Nanobody edits against Methylococcus UPF0250 protein MCA0107

The binder, a nanobody, covers the C-terminal strand of the Methylococcus UPF0250 protein MCA0107, the helix and loop leading into it, and a neighboring patch of strands and loop. All structures here, and every call on binding, come from computation rather than measurement.

Target sequence: MSLDALLEFPCEFPIKVFGPAEGDFAASVEAAVRLAAPELEELGVAVRASGGGRFVAVTVTFIASSQAQIEAIYQRIGTLPGVLMVL

Starting nanobody: EVQLVESGGGLVQPGGSLRLSCAASGRTSGIFNLGWFRQAPGKGRELVASIRVSDGSTYYPDSVEGRFTISRDNAKRMVYLQMNSLRAEDTAVYYCAANRLDDSGVFSRYWGQGTQVTVSS

In silico complex, binder last:
Amino acid sequence: MSLDALLEFPCEFPIKVFGPAEGDFAASVEAAVRLAAPELEELGVAVRASGGGRFVAVTVTFIASSQAQIEAIYQRIGTLPGVLMVL
Amino acid sequence: EVQLVESGGGLVQPGGSLRLSCAASGRTSGIFNLGWFRQAPGKGRELVASIRVSDGSTYYPDSVEGRFTISRDNAKRMVYLQMNSLRAEDTAVYYCAANRLDDSGVFSRYWGQGTQVTVSS
Repeated sequence: MSLDALLEFPCEFPIKVFGPAEGDFAASVEAAVRLAAPELEELGVAVRASGGGRFVAVTVTFIASSQAQIEAIYQRIGTLPGVLMVL
Repeated sequence: EVQLVESGGGLVQPGGSLRLSCAASGRTSGIFNLGWFRQAPGKGRELVASIRVSDGSTYYPDSVEGRFTISRDNAKRMVYLQMNSLRAEDTAVYYCAANRLDDSGVFSRYWGQGTQVTVSS
């Protein structure tokens, strides 16, 4: 991904992750963000069911401090098992 | 790096069908998810189908499940969206999307330019 957008830091940044409802997928996404960016003070997590309850859309929202921080978060999310799409 | 080009949009009557195509080119190794989003005027982009490359698992939201089918032809580097039983609310610009991790683990997200689908009498 190119993050050569004109972001000014700090900024509020949402990432949406689609995956299976089964297991602890939403918790895995939150844990991935925490591991990639342990310096985060606040992390918003919203979970919505989809596909008759078979899937979830997990939105994590945080105050991003740098492009490198965002890239580290995406990298760790992208390696999670069961990810069906990341925005 | 990766280019995605959609085709197959057009005008169709309610109840009709269209098949959208997305040609992927460039550095396509490392793509691990492919999908289709749509955006109606004044609305955000909505994921309407995705497919996981490693195992073929698919996702559809309730609004299109049973009517839309995503598929891929890996040899041709093509992704398709078969849209049946179309309704006026399916009117939107449809975008192909890809998630990629390169050999160094760097994540990238790619979008096509979009193709217009209009469902009208």

Residues are numbered sequentially along each chain, not by an antibody scheme. All three CDRs and part of the framework meet the target, whose final strand runs from Leu84 to Leu87 and whose helix presents Tyr74, Gln75 and Gly78. Every edit is to the binder. Each mutant is built on and compared with the reference, the best design so far, which is initially the starting nanobody.

Mutant 1. Tyr59→Leu replaces a CDR2 ring that lies against target Phe18, Ser50, Phe55 and Leu84 and hydrogen-bonds to that serine. The binder bearing it is predicted to stick to the target less well than the reference, and the edit is dropped. Leucine keeps target Phe55 and Leu84 but loses Phe18 and Ser50, probably because it lacks tyrosine's reach and hydroxyl.

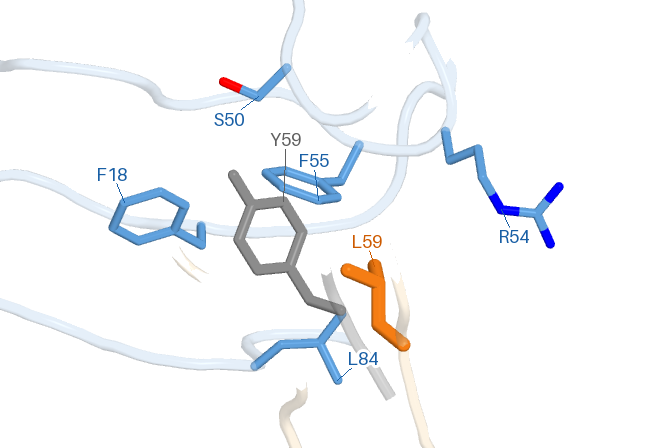
Tyr59→Leu, with the old side chain in gray, the new one in orange, and target Phe18, Ser50, Arg54, Phe55 and Leu84 in blue. Dashes in these pictures mark polar contacts in a single prediction; the text follows the consensus of the predictions, so the two can differ.

Mutant 2. Asn99→Gly changes a CDR3 residue that rests on target Val86 and hydrogen-bonds to its backbone. Against the reference, the computed outcome is strongly negative for binding, so Asn99 stays. The mutant cannot be placed reliably on the target. Glycine has no side chain to bond to the strand and may also loosen CDR3.

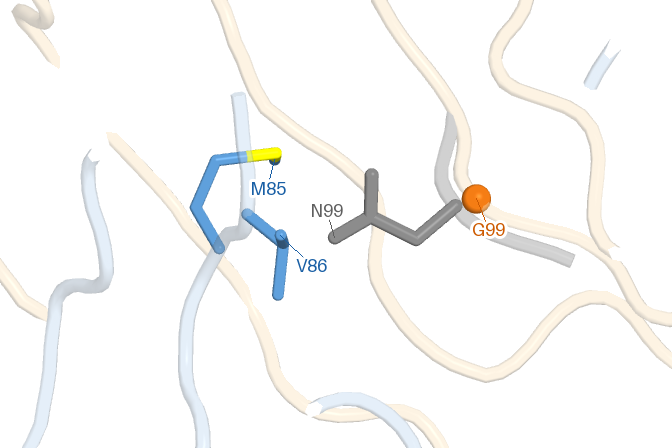
Asn99→Gly laid onto the earlier design's pose, beside target Met85 and Val86.

Mutant 3. Leu34→Val shortens a CDR1 residue that only grazes target Met85. The binder is predicted to outperform the reference, and it becomes the new reference. Valine is just as marginal to Met85, so the contacts do not explain the gain.

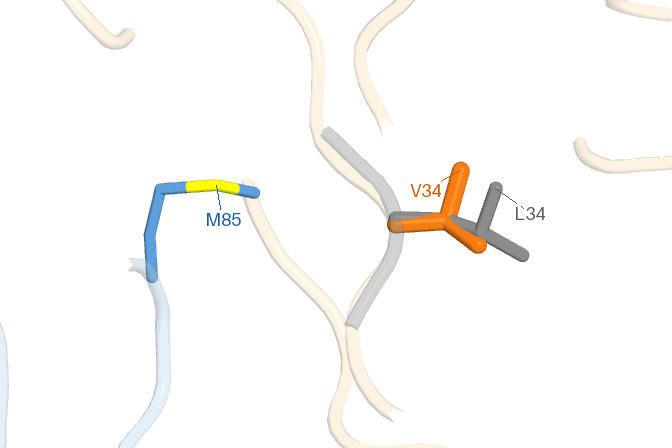
Leu34→Val near target Met85.

Mutant 4. Arg109→Tyr alters a CDR3 residue that hydrogen-bonds to target Tyr74 and leans on Leu87. This binder is expected to stick about as well as the reference, which stays unchanged. Tyrosine keeps target Leu87 and gives up the Tyr74 bond, but meets target Met1 and forms a backbone-to-backbone hydrogen bond with it. Several other contacts shift, and the gains and losses may cancel.

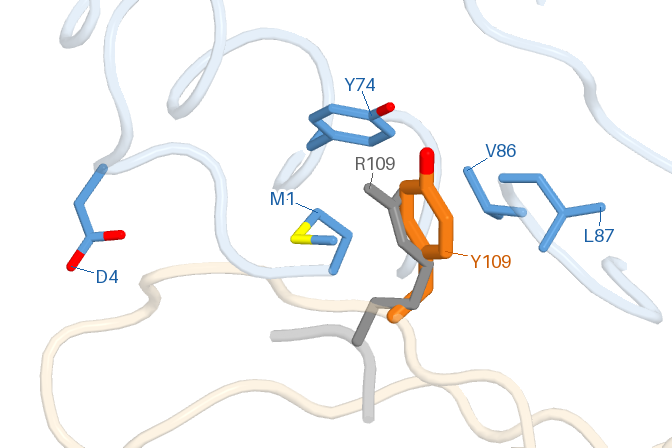
Arg109→Tyr with target Met1, Asp4, Tyr74, Val86 and Leu87.

Mutant 5. Thr58→Trp enlarges a CDR2 residue that scarcely reaches target Phe55. The computed outcome is positive for binding relative to the reference, and Trp58 is carried forward with Val34. Tryptophan lies against target Arg54 and Phe55. Its broad indole suits both an arginine side chain and an aromatic ring, and likely covers surface that threonine leaves open.

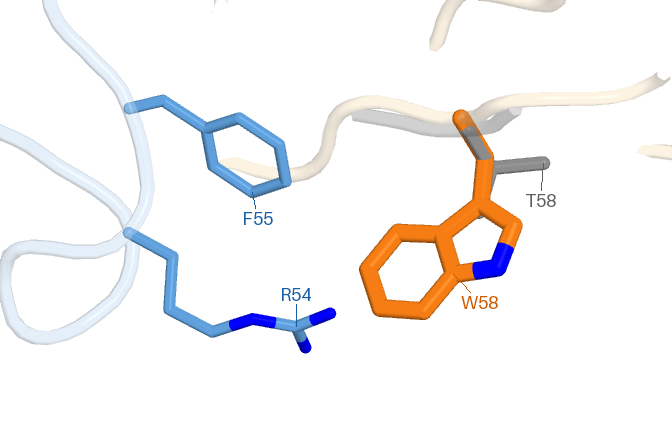
Thr58→Trp beside target Arg54 and Phe55.

Mutant 6. Arg109→Lys exchanges one positive side chain for another where CDR3 bonds to target Tyr74 and touches Leu87. In the prediction the binder performs like the reference, and the edit is not adopted here. Lysine makes both contacts, suggesting that neither needs arginine's guanidinium group.

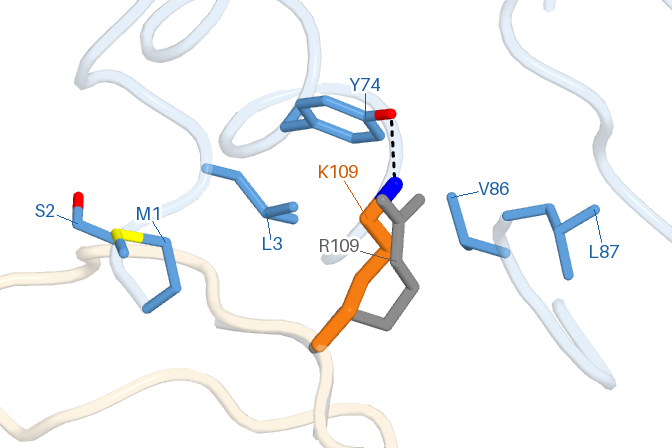
Arg109→Lys with target Met1, Ser2, Leu3, Tyr74, Val86 and Leu87.

Mutant 7. Asn33→Phe replaces a CDR1 residue that hydrogen-bonds to the backbone of target Val83 and sits against Leu84 and Met85. The binder bearing it is predicted to stick far less well than the reference, and the edit is discarded. No dependable bound arrangement emerges. A phenyl ring is probably too bulky for a position so close to the target strand.

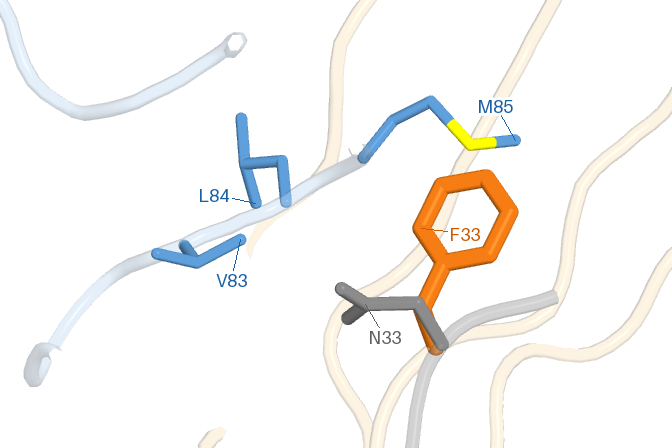
Asn33→Phe beside target Val83, Leu84 and Met85.

Mutant 8. Gly35→Ala adds a methyl group at a CDR1 position in faint contact with target Met85. Compared with the reference, the computed effect on binding is large and negative, so Gly35 stays. Ala35 and binder Asn99 now touch Met85, but binder Leu47 loses it, and binder Arg52 loses its hydrogen bond to target Val83. The methyl may take up room that the methionine needs, shifting the surrounding interface.

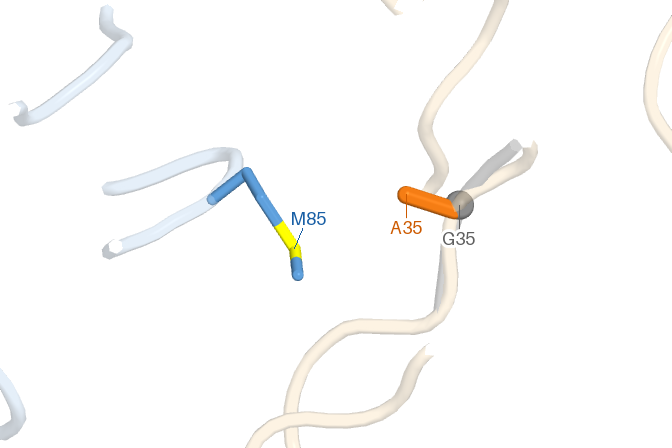
Gly35→Ala next to target Met85.

Mutant 9. Arg52→Ile changes a CDR2 residue that hydrogen-bonds to the backbone of target Val83. The binder is predicted to underperform the reference by a wide margin, and Arg52 is retained. Its placement on the target is uncertain. Arginine can reach a backbone carbonyl and donate a hydrogen bond, while the short, nonpolar isoleucine side chain cannot, which plausibly accounts for the loss.

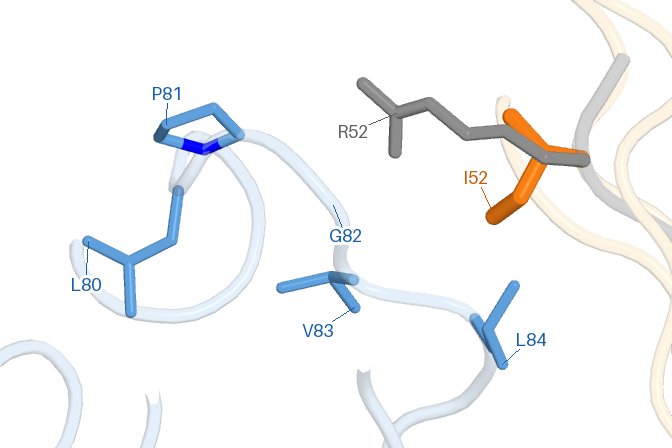
Arg52→Ile near target Leu80, Pro81, Gly82, Val83 and Leu84.

Mutant 10. Phe107→Trp enlarges a CDR3 ring that nestles against target Leu3, Tyr74 and Val86. This binder is expected to hold the target much more weakly than the reference does, and it is set aside. Tryptophan touches target Tyr74 and Gln75 but leaves Leu3 and Val86. Binder Asn33 moves its hydrogen bond from the backbone of target Val83 to that of Leu84, binder Arg52 loses its Val83 bond, and binder Asn99 no longer rests on Val86. The larger ring seems to fit poorly between helix and strand, disturbing contacts well beyond its own.

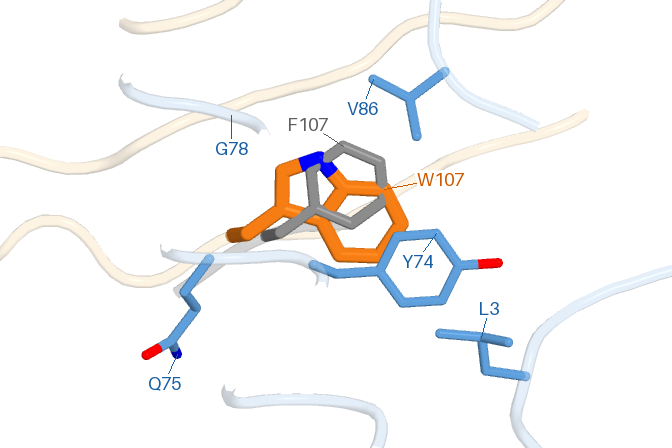
Phe107→Trp among target Leu3, Tyr74, Gln75, Gly78 and Val86.

Mutant 11. Tyr59→Asp replaces the CDR2 ring that touches target Phe18, Phe55 and Leu84 and bonds to target Ser50. The computed outcome against the reference is sharply negative for binding, and Tyr59 stays. The prediction offers no trustworthy complex. Aspartate likely leaves this hydrophobic patch uncovered while bringing a charge that is costly to bury.

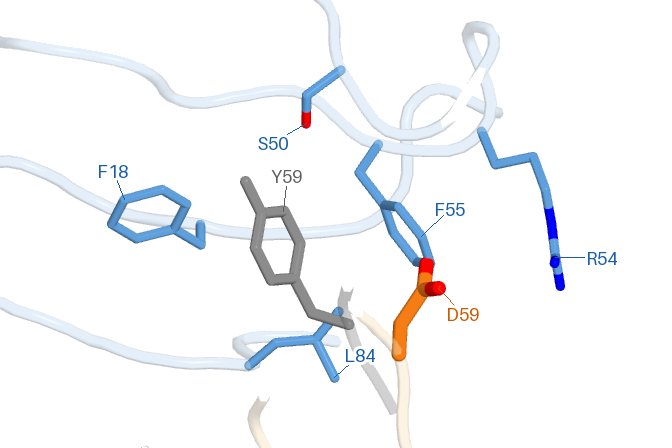
Tyr59→Asp laid onto the earlier design's pose, with target Phe18, Ser50, Arg54, Phe55 and Leu84.

Mutant 12. Ala97→Tyr puts a ring at the base of CDR3, where alanine hardly meets target Met85. The binder's predicted performance is about that of the reference, so Ala97 remains. Tyrosine runs along target Met85, Val86 and Leu87 and hydrogen-bonds to the Val86 backbone. Binder Phe107 gains target Gly78, while binder Arg109 shifts its packing from target Leu87 to Tyr74. The added contacts bring no clear benefit, perhaps because accommodating the ring costs as much as they return.

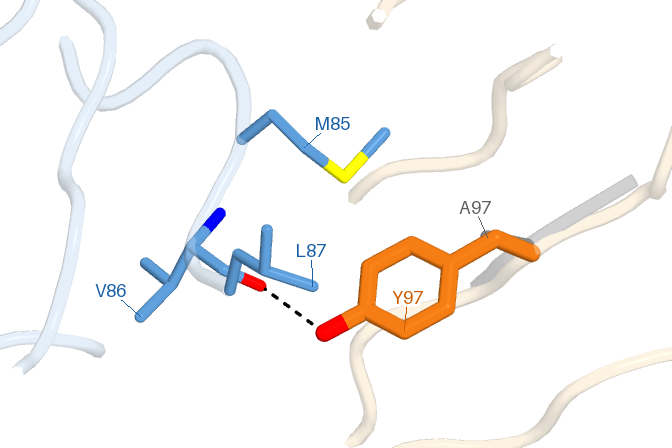
Ala97→Tyr alongside target Met85, Val86 and Leu87.

Mutant 13. Asn33→Val + Arg109→Lys edits CDR1 and CDR3 together. The asparagine bonds to the backbone of target Val83 and touches Leu84 and Met85, while the arginine bonds to target Tyr74 and touches Leu87. The binder bearing both edits is predicted to stick better than the reference, and both are carried forward. Val33 gives up the hydrogen bond but keeps Leu84 and Met85, and Lys109 keeps the arginine's contacts. Binder Phe32, Arg52 and Phe107 gain contact with target Val83, Gly82 and Gly78, respectively. Since Arg109→Lys alone is neutral on the same reference, the gain probably depends on valine, though valine is not tested without lysine. A compact nonpolar side chain may settle against the strand where phenylalanine cannot.

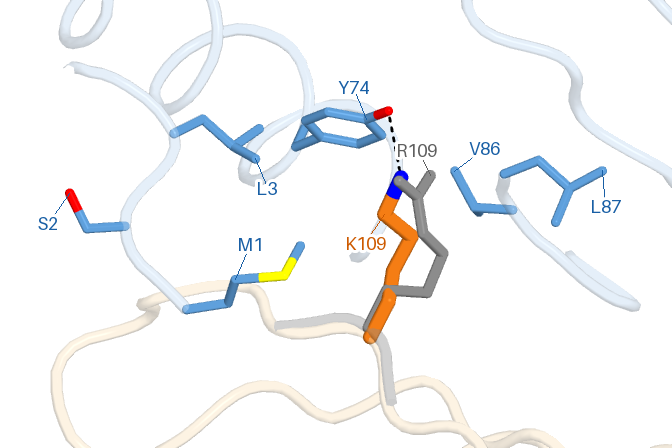
Arg109→Lys, one edit of the pair, with target Met1, Ser2, Leu3, Tyr74, Val86 and Leu87.

Mutant 14. Ser104→Ala removes a hydroxyl from a CDR3 residue that just brushes target Gln75. The computed outcome is flat for binding, and the reference stands. Alanine is similarly peripheral, so the hydroxyl appears to contribute little.

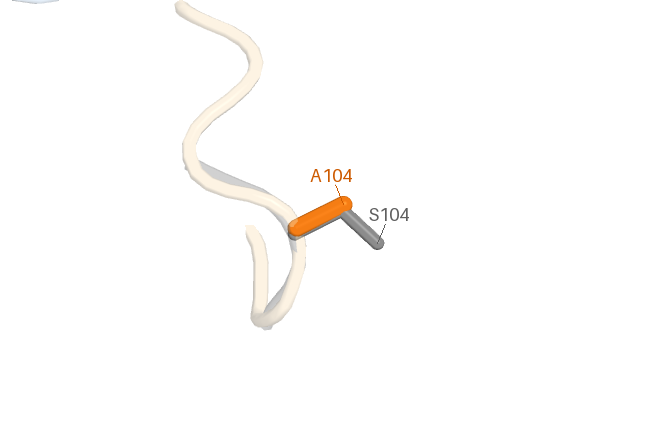
Ser104→Ala, with no target residue close enough to be drawn.

Mutant 15. Tyr59→Ile puts a branched aliphatic side chain where the CDR2 ring meets target Phe18, Phe55 and Leu84 and bonds to target Ser50. The binder is predicted to underperform the reference, and the edit is dropped. Isoleucine touches target Arg54, Phe55 and Leu84 but misses Phe18 and Ser50. Among other shifts, binder Trp58 loses target Arg54. As with leucine, hydrophobic character seems to replace only part of what tyrosine supplies.

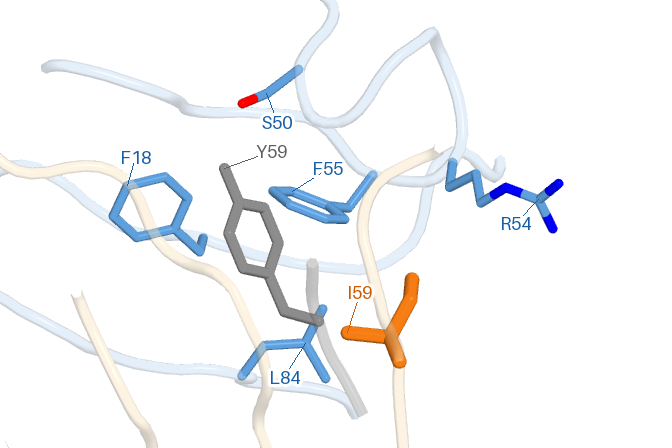
Tyr59→Ile with target Phe18, Ser50, Arg54, Phe55 and Leu84.

Mutant 16. Ser104→Thr adds a methyl group to the CDR3 serine at the fringe of target Gln75. This binder is expected to stick about as well as the reference, and Ser104 stays. Threonine still hardly reaches the target, which may explain the indifference. Binder Trp58 loses target Arg54 and binder Phe107 loses target Gly78, without evident cost.

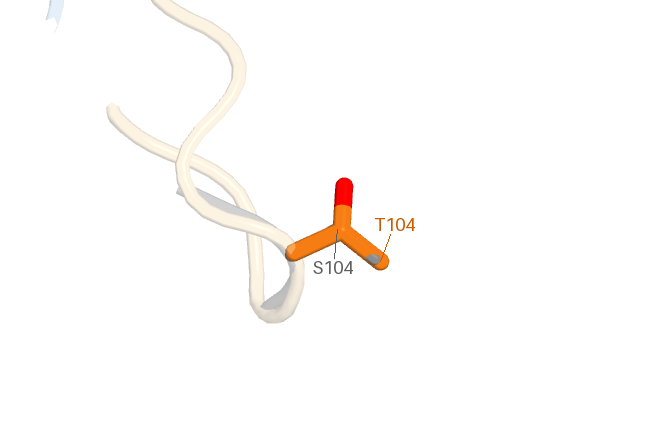
Ser104→Thr, with no target residue near enough to appear.

The best design is mutant 13, which carries Asn33→Val + Leu34→Val + Thr58→Trp + Arg109→Lys. It is predicted to bind far better than the starting nanobody, and its interface is modelled with confidence.

Final sequence: EVQLVESGGGLVQPGGSLRLSCAASGRTSGIFVVGWFRQAPGKGRELVASIRVSDGSWYYPDSVEGRFTISRDNAKRMVYLQMNSLRAEDTAVYYCAANRLDDSGVFSKYWGQGTQVTVSS

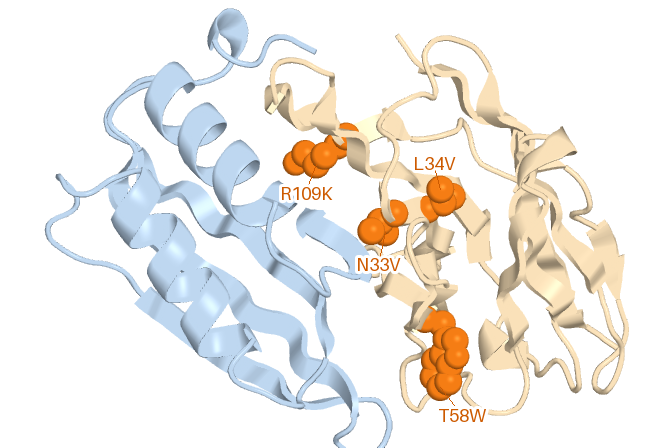
The whole final complex, with the target in pale blue, the binder in pale orange and the side chains that differ from the start as orange spheres.

The predictions favor a binder that hydrogen-bonds to the backbone in and just before the target's final strand while fitting closely around its nonpolar side chains. On the binder, that means Arg52 reaching target Val83, Asn99 bonding to target Val86, a compact valine at 33 against target Leu84 and Met85, and glycine at 35, apparently to leave the methionine room. Valine is also preferred to leucine at 34, for reasons the contacts do not reveal.

Aromatic binder residues are favored on either side: Tyr59 across the target's hydrophobic patch with a bond to target Ser50, Trp58 over target Arg54 and Phe55, and Phe107 against target Tyr74 and Val86. Framework contacts, including the salt bridge from binder Glu65 to target Arg54, persist but are untested. Binder positions 97, 104 and 109 tolerate the single edits tried without predicted gain.

The predictions disfavor removing the hydrogen-bonding side chains at binder positions 52 and 99, putting an aliphatic or especially an acidic residue at 59, and adding bulk at 33, 35 or 107. Extra contact alone is a poor guide, since a larger side chain appears to help only where it reaches open surface and leaves the fit along the strand intact.